The target is a YlxR family protein from Anaerolineae.

Target sequence: MSGPTKRSRRPKHVPQRTCVVCREKTDKRQLTRIVYNDDVGVVVDPTGKLHGRGAYLCRKPTCWQKMAQGTVLDHALRTAIPPETKAELLHHYQTRLAIQPESVTGG

Starting nanobody (VHH), numbered sequentially rather than by an antibody scheme: QVQLVESGGGLVQAGDSLRLACAASGITLSTYAMGWFRQAPGKEREYIARIRSLSGSTYYADSVKGRYTISRDNAKNTAYLQMNSLKPEDTANYYCAATTGLGILLYEEDYDYWGQGTQVTVSS

A model of the two together, with the target as the first chain:
């Protein structure tokens, strides 16, 4: 008698990225890409198509608050980000992203 | 209720200047990014310029660089588009738009509120 078959089915590769603040990995669709681009500056890039150095933030409000209060995003994008731009990013989060509950991780 | 009302359009001759205004009510523009778009007859609406809410950063379409200037006056809750050296190809209906988002701000879907438009006609 053969032993029990314990095939572990590997899931198809799901693109994952790391939040630059909390360092948790999750499905990149649960993350917000922020990009530094020489033409348009620091922006939220919802399509992932904009050329430039990018970083990802999860939907946790504490991560966006820490981003606005510190320099983690500056280091990730290798550019100095003025306080006004961090305020614009936080305002984007508060008005466009924060209405959804924190996403279940582990896509 | 949010309203954006464009004004300042009209008929001018090539080489003239014109200043458009976009007066807002129902929102406080100081926390909004503002954009200008235009639509010529038979064409799709095209991006012109945008200005960010707090940083004041601007970005212009290549077709208008050096001729157009976007600005804002938060005390008057109004955005402006100064248009210099106007050409017949600048003839279009001009729309202002506003958003709290910090997307790329070059596309119509980046904006939440839209004005009804003001017509600019540049005769040769």
């Amino acid at each position: 008698m053969s032993g029990p078959t314990k095939r572990s089915r590997r899931p198809k590769h799901v693109p994952q990225r790391t939040c630059v603040v909390c360092r948790e990995k999750t499905d990149k669709r649960q993350l917000t890409r922020i990009v530094y681009n020489d033409d348009v500056g620091v922006v939220v890039d919802p399509t992932g198509k904009l050329h430039g150095r990018g970083a990802y933030l999860c939907r946790k409000p504490t991560c966006w608050q820490k981003m606005a209060q510190g320099t983690v995003l500056d280091h990730a994008l290798r550019t100095a980000i003025p306080p006004e731009t961090k305020a614009e990013l936080l305002h984007h989060y508060q008005t466009r992203l924060a209405i959804q509950p924190e996403s279940v991780t582990g896509g | 209720q949010v309203q954006l009302v464009e004004s300042g359009g009209g008929l001018v001759q090539a080489g003239d200047s014109l200043r458009l205004a976009c007066a807002a009510s129902g929102i406080t523009l100081s926390t909004y990014a503002m954009g200008w778009f235009r639509q010529a007859p038979g064409k799709e609406r095209e991006y012109i310029a945008r200005i960010r809410s707090l940083s004041g950063s601007t970005y212009y379409a290549d077709s208008v660089k050096g001729r157009y200037t976007i600005s804002r006056d938060n005390a008057k809750n109004t955005a402006y588009l100064q248009m210099n050296s106007l050409k017949p190809e600048d003839t279009a209906n001009y729309y202002c738009a506003a958003t709290t988002g910090l997307g790329i701000l070059l596309y119509e879907e980046d904006y939440d509120y839209w004005g009804q438009g003001t017509q600019v006609t540049v005769s040769s």

All structures and outcomes here are model predictions, and none has been measured in an experiment.

## Variant 1

Is I104P, in CDR3, a predicted upgrade over the starting nanobody for binding?

Result: Yes, it is a predicted upgrade and becomes the current lead. Proline rests against target L50, as isoleucine did. Binder S53 gains a backbone hydrogen bond to target E88 and binder L106 meets target V40, although binder R52 stops packing against E88. The proline ring restricts the backbone and may settle the loop in a useful shape.

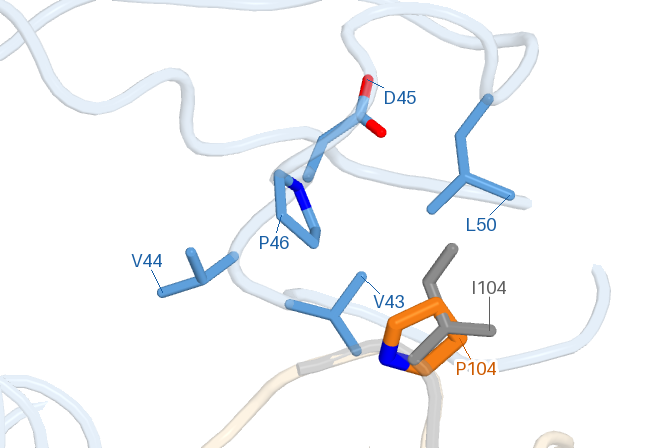
I104P near target V43, P46 and L50, with the old side chain gray, the new one orange and target residues blue. Only one of the repeated predictions is pictured each time, with dashes for its possible hydrogen bonds; a bond that most other predictions lack is treated as absent in the text.

## Variant 2

Does R50L/Y59M/L102K/D112E, spanning CDR2 and CDR3, make the modelled binder less effective than the current lead?

Result: Yes, it is predicted to be far less effective. Binder K102 forms a salt bridge with target E88, but also puts a charge beside hydrophobic target L89. Binder positions 50 and 52 lose their hydrogen bonds to the target backbone, R52 loses its salt bridge to E88, and M59 gives up contact with target D39. Binder E112 preserves the salt bridge to target R96. Lysine may compete with R52 for E88, though no swap is tested alone.

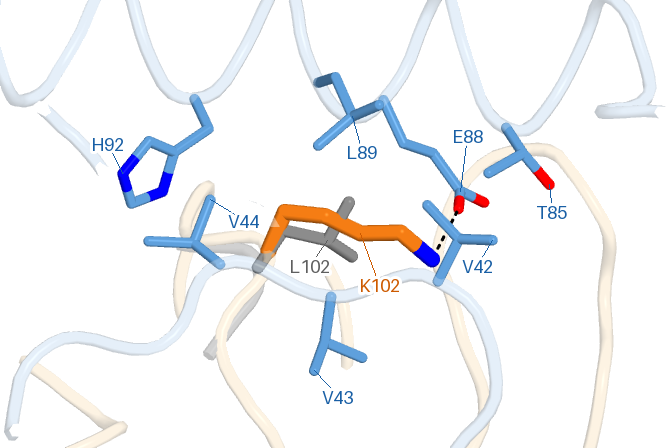
L102K among target V44, E88, L89 and H92.

## Variant 3

True or false: relative to the current lead, S53R/S55G/G101K/L102K is predicted to favor binding.

Result: False; it is predicted to disfavor binding strongly. The variant cannot be placed reliably on the target, so its contacts are unknown. In CDR2, S55G removes a hydroxyl that bonds to target E88. In CDR3, L102K replaces the leucine lying against target L89. The added positive charges may also be hard to accommodate, especially at binder position 101 near target R96.

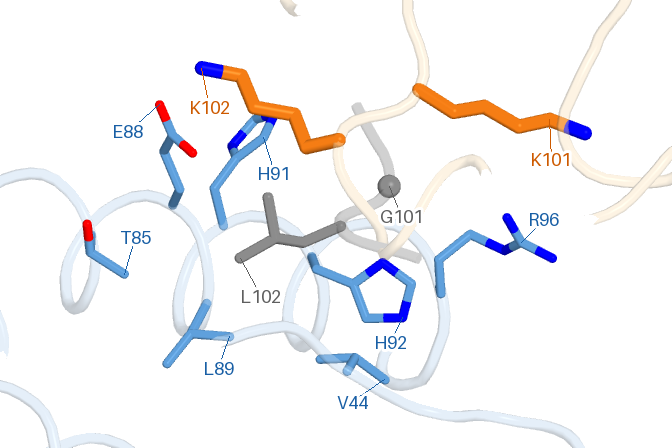
L102K and G101K with target E88, L89, H92 and R96.

## Variant 4

Is the R52Y variant expected to bind more tightly or more loosely than the current lead?

Result: Much more loosely, by prediction. In the lead, this CDR2 arginine donates hydrogen bonds to the backbone of target V40 and V42 and forms a salt bridge with target E88. Tyrosine has neither the charge nor the spread of donors to link strand and helix this way, which probably explains why no dependable binding arrangement emerges.

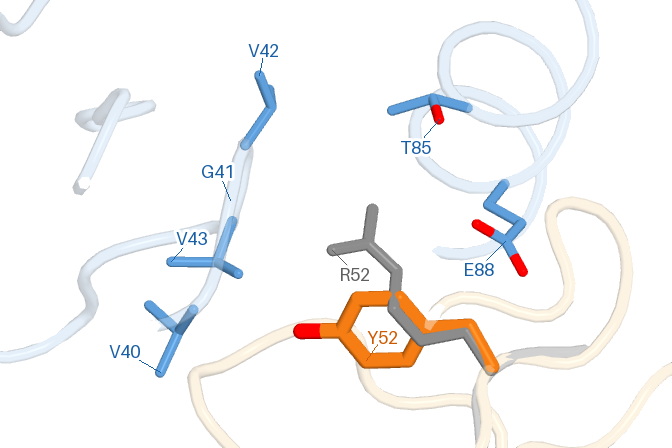
R52Y beside target V40, V42 and E88.

## Variant 5

Where does R52Y/L106M land in predicted binding relative to the current lead?

Result: Far below it. The model again cannot settle on a complex. In the lead, L106 in CDR3 touches target V40, and methionine would keep that position hydrophobic. It does not rescue the CDR2 swap R52Y, which causes a large drop even on its own.

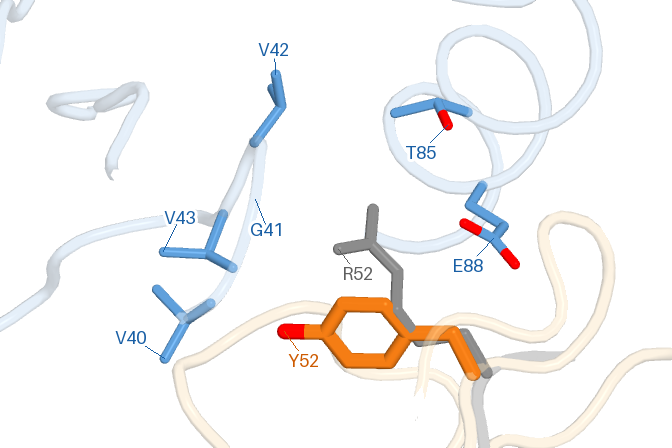
The R52Y swap of this variant, with target V40, V42, T85 and E88.

## Variant 6

Is S53A/G103F/L106I/D112P expected to enhance or reduce the current lead's affinity?

Result: It is expected to reduce it. In CDR3, F103 gains contact with target V44, P46 and H92, but P112 cannot keep the salt bridge to target R96, and I106 only grazes target V40. In CDR2, position 53 loses its backbone bond to target E88, R50 its bond to V40, and Y59 its packing against target D39 and V40. These losses may outweigh whatever the new ring offers.

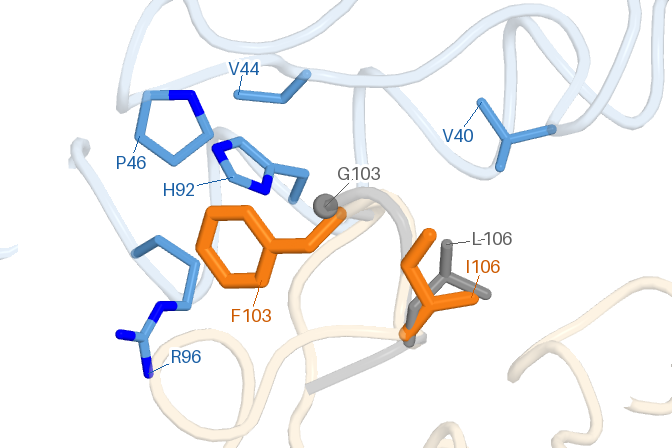
G103F and L106I with target V40, V44, P46 and H92.

## Variant 7

Would G103Y/L106Q, both in CDR3, move predicted binding up or down from the current lead?

Result: Up, and this variant becomes the current lead. Where glycine made little contact, binder Y103 lies against target V44, P46, H92 and R96 and hydrogen-bonds to R96. Binder Q106 largely lets go of target V40, while binder R50 and S53 lose hydrogen bonds. Filling the space beside position 103 is the likeliest benefit, though the swaps are not separated. Unlike variant 6, this one adds a ring while keeping binder D112.

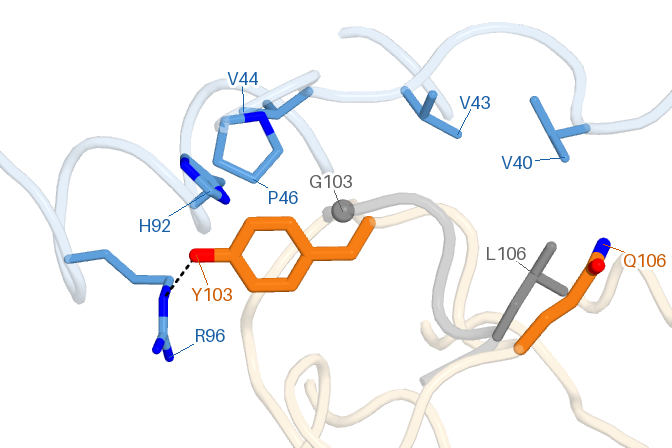
G103Y and L106Q with target V40, V44, P46, H92 and R96.

## Variant 8

Is T31R/L102Y predicted to leave the binder less effective than the current lead?

Result: Yes, less effective in the model. R31 in CDR1 keeps threonine's contacts with target H91. Y102 in CDR3 retains its backbone bonds and reaches further, to target V43 and T85, but binder R52 loses its hydrogen bonds to target V40 and V42. The larger ring may crowd the arginine, so a wider contact patch need not make a better interface.

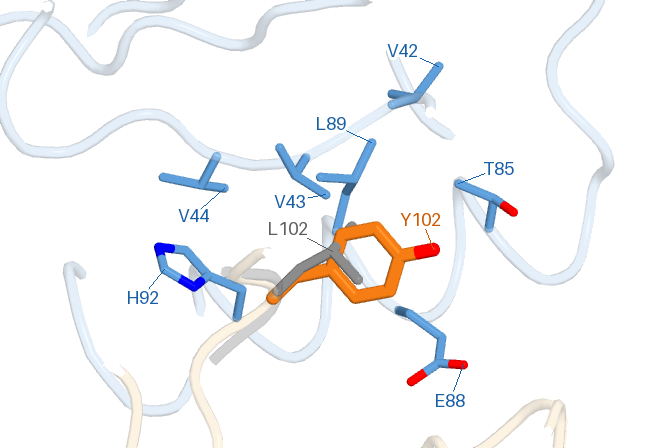
L102Y among target V43, T85, E88, L89 and H92.

## Variant 9

True or false: T28S/R52N would improve computed binding over the current lead.

Result: False; computed binding weakens. Position 28 in CDR1 has no lasting contact with the target before or after. In CDR2, N52 only brushes target E88 and lacks arginine's bonds to the backbone of target V40 and V42. Asparagine can donate hydrogen bonds, but is probably too short to make these.

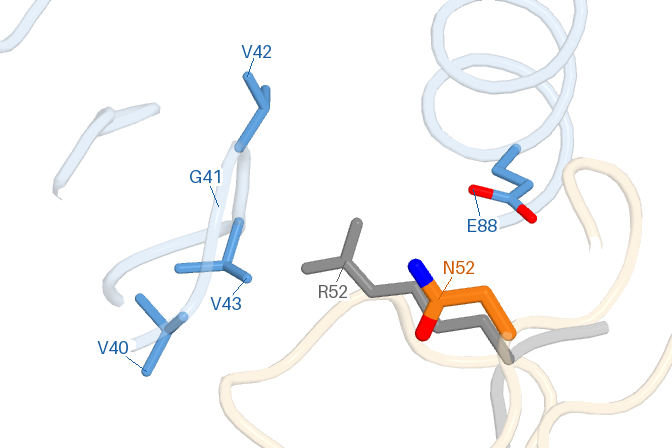
R52N near target V40, V42 and E88.

## Variant 10

Does the model have T31I/S55P binding more tightly or more loosely than the current lead?

Result: Far more loosely, it predicts. I31 in CDR1 preserves the contacts with target H91. P55 in CDR2 touches target E84 but loses serine's hydrogen bonds to target E88, as proline has neither a hydroxyl nor a backbone NH. Binder L54 also loses its backbone bond to E88, and binder R52 its bonds to the target strand. Disruption of this CDR2 network is the probable cause.

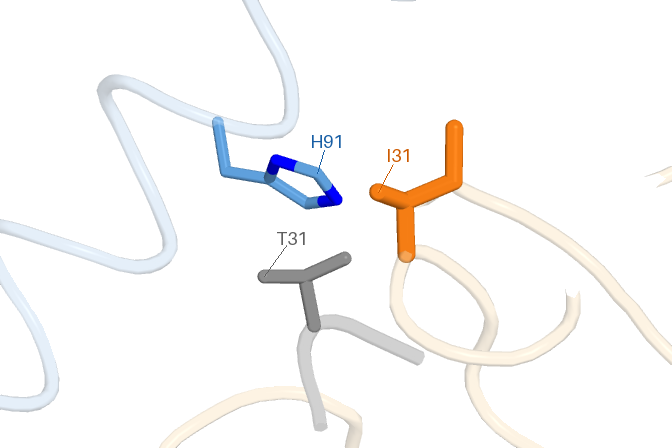
T31I next to target H91.

## Variant 11

Where does T31N/L54Q/L102E/P104K, which alters every CDR, stand against the current lead in predicted binding?

Result: Far below it. No trustworthy complex is found, so only the old contacts offer clues. Binder L54 lay against target A87, binder L102 against target L89, and binder P104 against target V40, V43 and L50. Polar or charged replacements probably suit these nonpolar surfaces poorly, and binder E102 could also repel target E88.

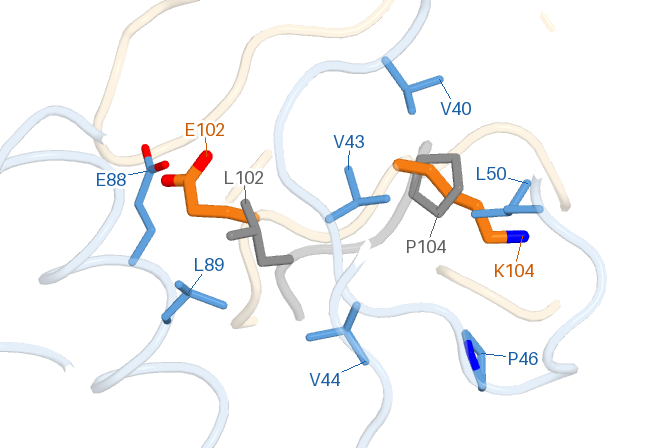
L102E and P104K, laid onto the earlier design's pose, near target V43, L50, E88 and L89.

## Variant 12

Is S53E, in CDR2 of the current lead, expected to be affinity-enhancing or affinity-reducing?

Result: It is expected to be reducing. Serine hardly meets target E88, whereas glutamate presses a negative charge close to it. Binder T31 also loses its contacts with target H91, and binder R52 its bond to target V40. Repulsion between the acids plausibly shifts the neighboring loops.

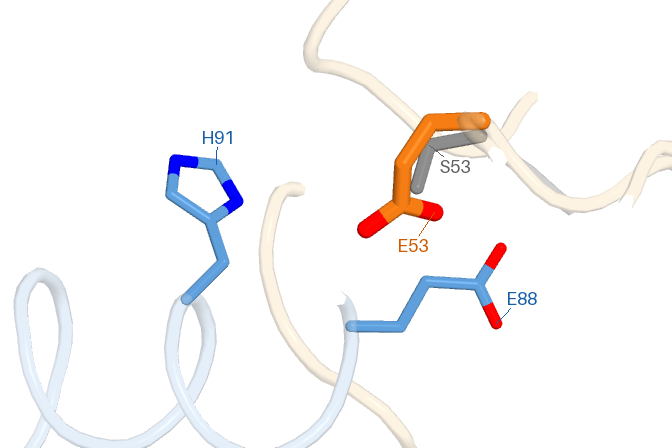
S53E beside target E88 and H91.

## Variant 13

For predicted binding, is L54F/G101N/P104V/Y107T an upgrade or a downgrade from the current lead?

Result: An upgrade, and it becomes the current lead. F54 in CDR2 keeps leucine's contacts with target A87 and E88 and extends along the helix to E84 and H91. In CDR3, N101 meets target R96 as Y103 releases it, V104 holds target L50 but not V40 or V43, and position 107 still makes no stable contact. Binder Y59 gains a hydrogen bond to target D39. Broader coverage of the helix may help, but no single swap can be credited.

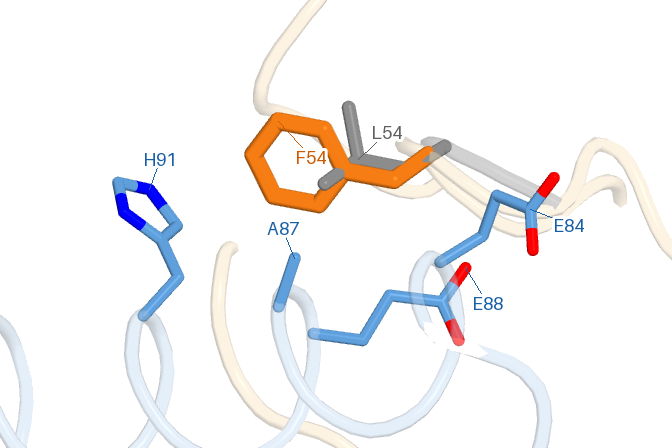
L54F with target E84, A87, E88 and H91.

## Variant 14

Does T99Y/L102I, in CDR3, render the current lead less effective at binding in the model?

Result: Yes, it is predicted to be far less effective. Its placement on the target is uncertain. In the lead, binder T99 only skims target R96, while binder L102 nestles against target E88 and L89 and bonds through its backbone to target V44 and H92. Bulky tyrosine could distort the loop, or isoleucine's branch near the backbone could spoil the fit; the contacts cannot decide.

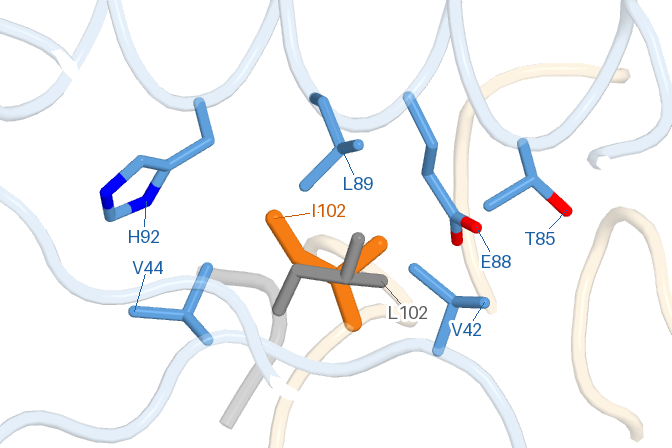
L102I among target V44, E88, L89 and H92.

## Variant 15

True or false: compared with the current lead, T100L in CDR3 is expected to favor binding.

Result: False; it is expected to disfavor binding. Leucine still touches target H91 and T95, but cannot make threonine's hydrogen bond to T95. Elsewhere, binder Y59 loses its hydrogen bond to target D39, and binder N101 trades packing against target R96 for a hydrogen bond. A small side chain with a hydroxyl seems to suit this spot better than extra hydrophobic bulk.

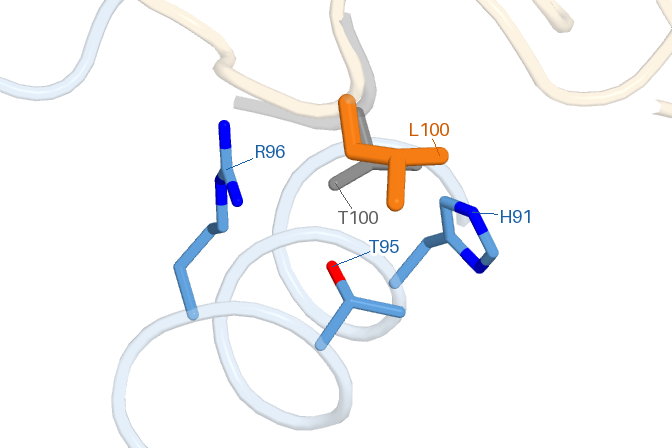
T100L near target H91, T95 and R96.

## Variant 16

Should F54K/T100Q give tighter or looser predicted binding than the current lead?

Result: Much looser predicted binding. The model offers no reliable arrangement from which to read new contacts. In CDR2, a flexible, charged lysine replaces the ring covering target A87 and its neighbors. In CDR3, glutamine may be too long to reproduce threonine's bond to target T95. Either could matter, and the nearby target acids E84 and E88 are not enough to make this combination favorable.

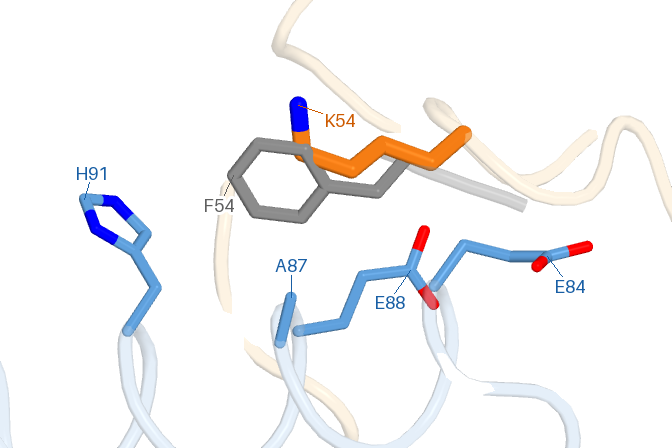
F54K beside target E84, A87, E88 and H91.

## Variant 17

Where does computed binding place R52N/S53D/Y59F/Y103W relative to the current lead?

Result: Far below it. No convincing complex forms in the model. In CDR2, R52N removes the salt bridge to target E88, S53D puts an acid near that same glutamate, and Y59F removes the hydroxyl available to bond with target D39. The first two echo variants 9 and 12. With so much altered, the effect of the larger W103 ring in CDR3 cannot be judged.

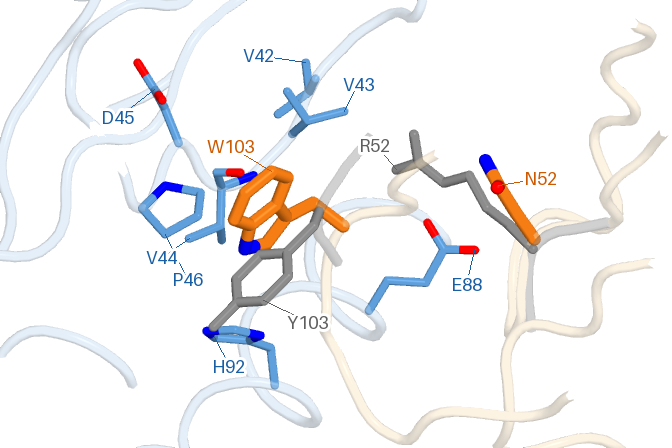
Y103W and R52N, laid onto the earlier design's pose, near target V42, V44, P46, E88 and H92.

## The final design and what the target wants

The best design is variant 13, which builds on variants 1 and 7 and is predicted to bind far better than the start, with a confidently modelled interface. Relative to the starting nanobody, it carries L54F/G101N/G103Y/I104V/L106Q/Y107T.

Final sequence: QVQLVESGGGLVQAGDSLRLACAASGITLSTYAMGWFRQAPGKEREYIARIRSFSGSTYYADSVKGRYTISRDNAKNTAYLQMNSLKPEDTANYYCAATTNLYVLQTEEDYDYWGQGTQVTVSS

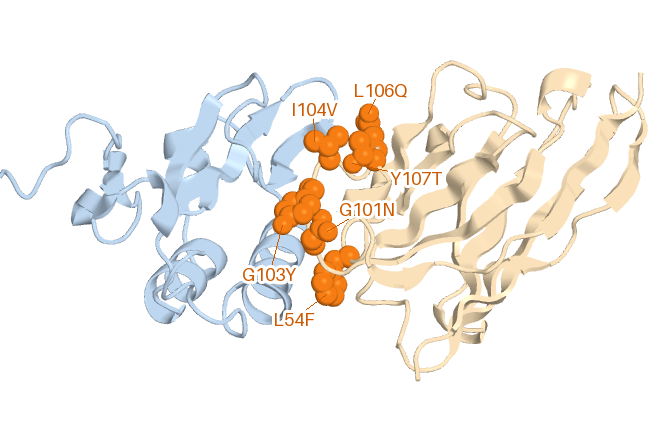
The whole final complex, with the target pale blue, the binder pale orange and side chains that differ from the start as orange spheres.

The predictions favor a CDR2 organized around target E88. Binder R52 pairs with that glutamate and reaches the backbone of target V42, while binder S55 and the backbone at position 54 add hydrogen bonds to E88. A hydrophobic side chain at 54, phenylalanine in the best design, covers the helix. On the flanks, binder Y59 meets target D39 and binder T31 meets target H91.

In CDR3, they favor threonine at 100 for target T95, and leucine at 102 against target L89, with its backbone bonded to target V44. The best design also has tyrosine at 103 across target V44, P46 and H92, a compact nonpolar residue at 104 for target L50, and N101 and an acid at 112 for target R96. Several of these preferences rest on combined swaps and are therefore tentative.

The predictions argue against replacing binder R52, putting an acid at 53 or trading the hydroxyl at 100 for leucine's bulk. Every combination that replaces binder S55 or L102, or makes position 54 polar, also fares worse. New contacts appear most useful when they leave R52 bonded to the target strand and the loop around target E88 in place.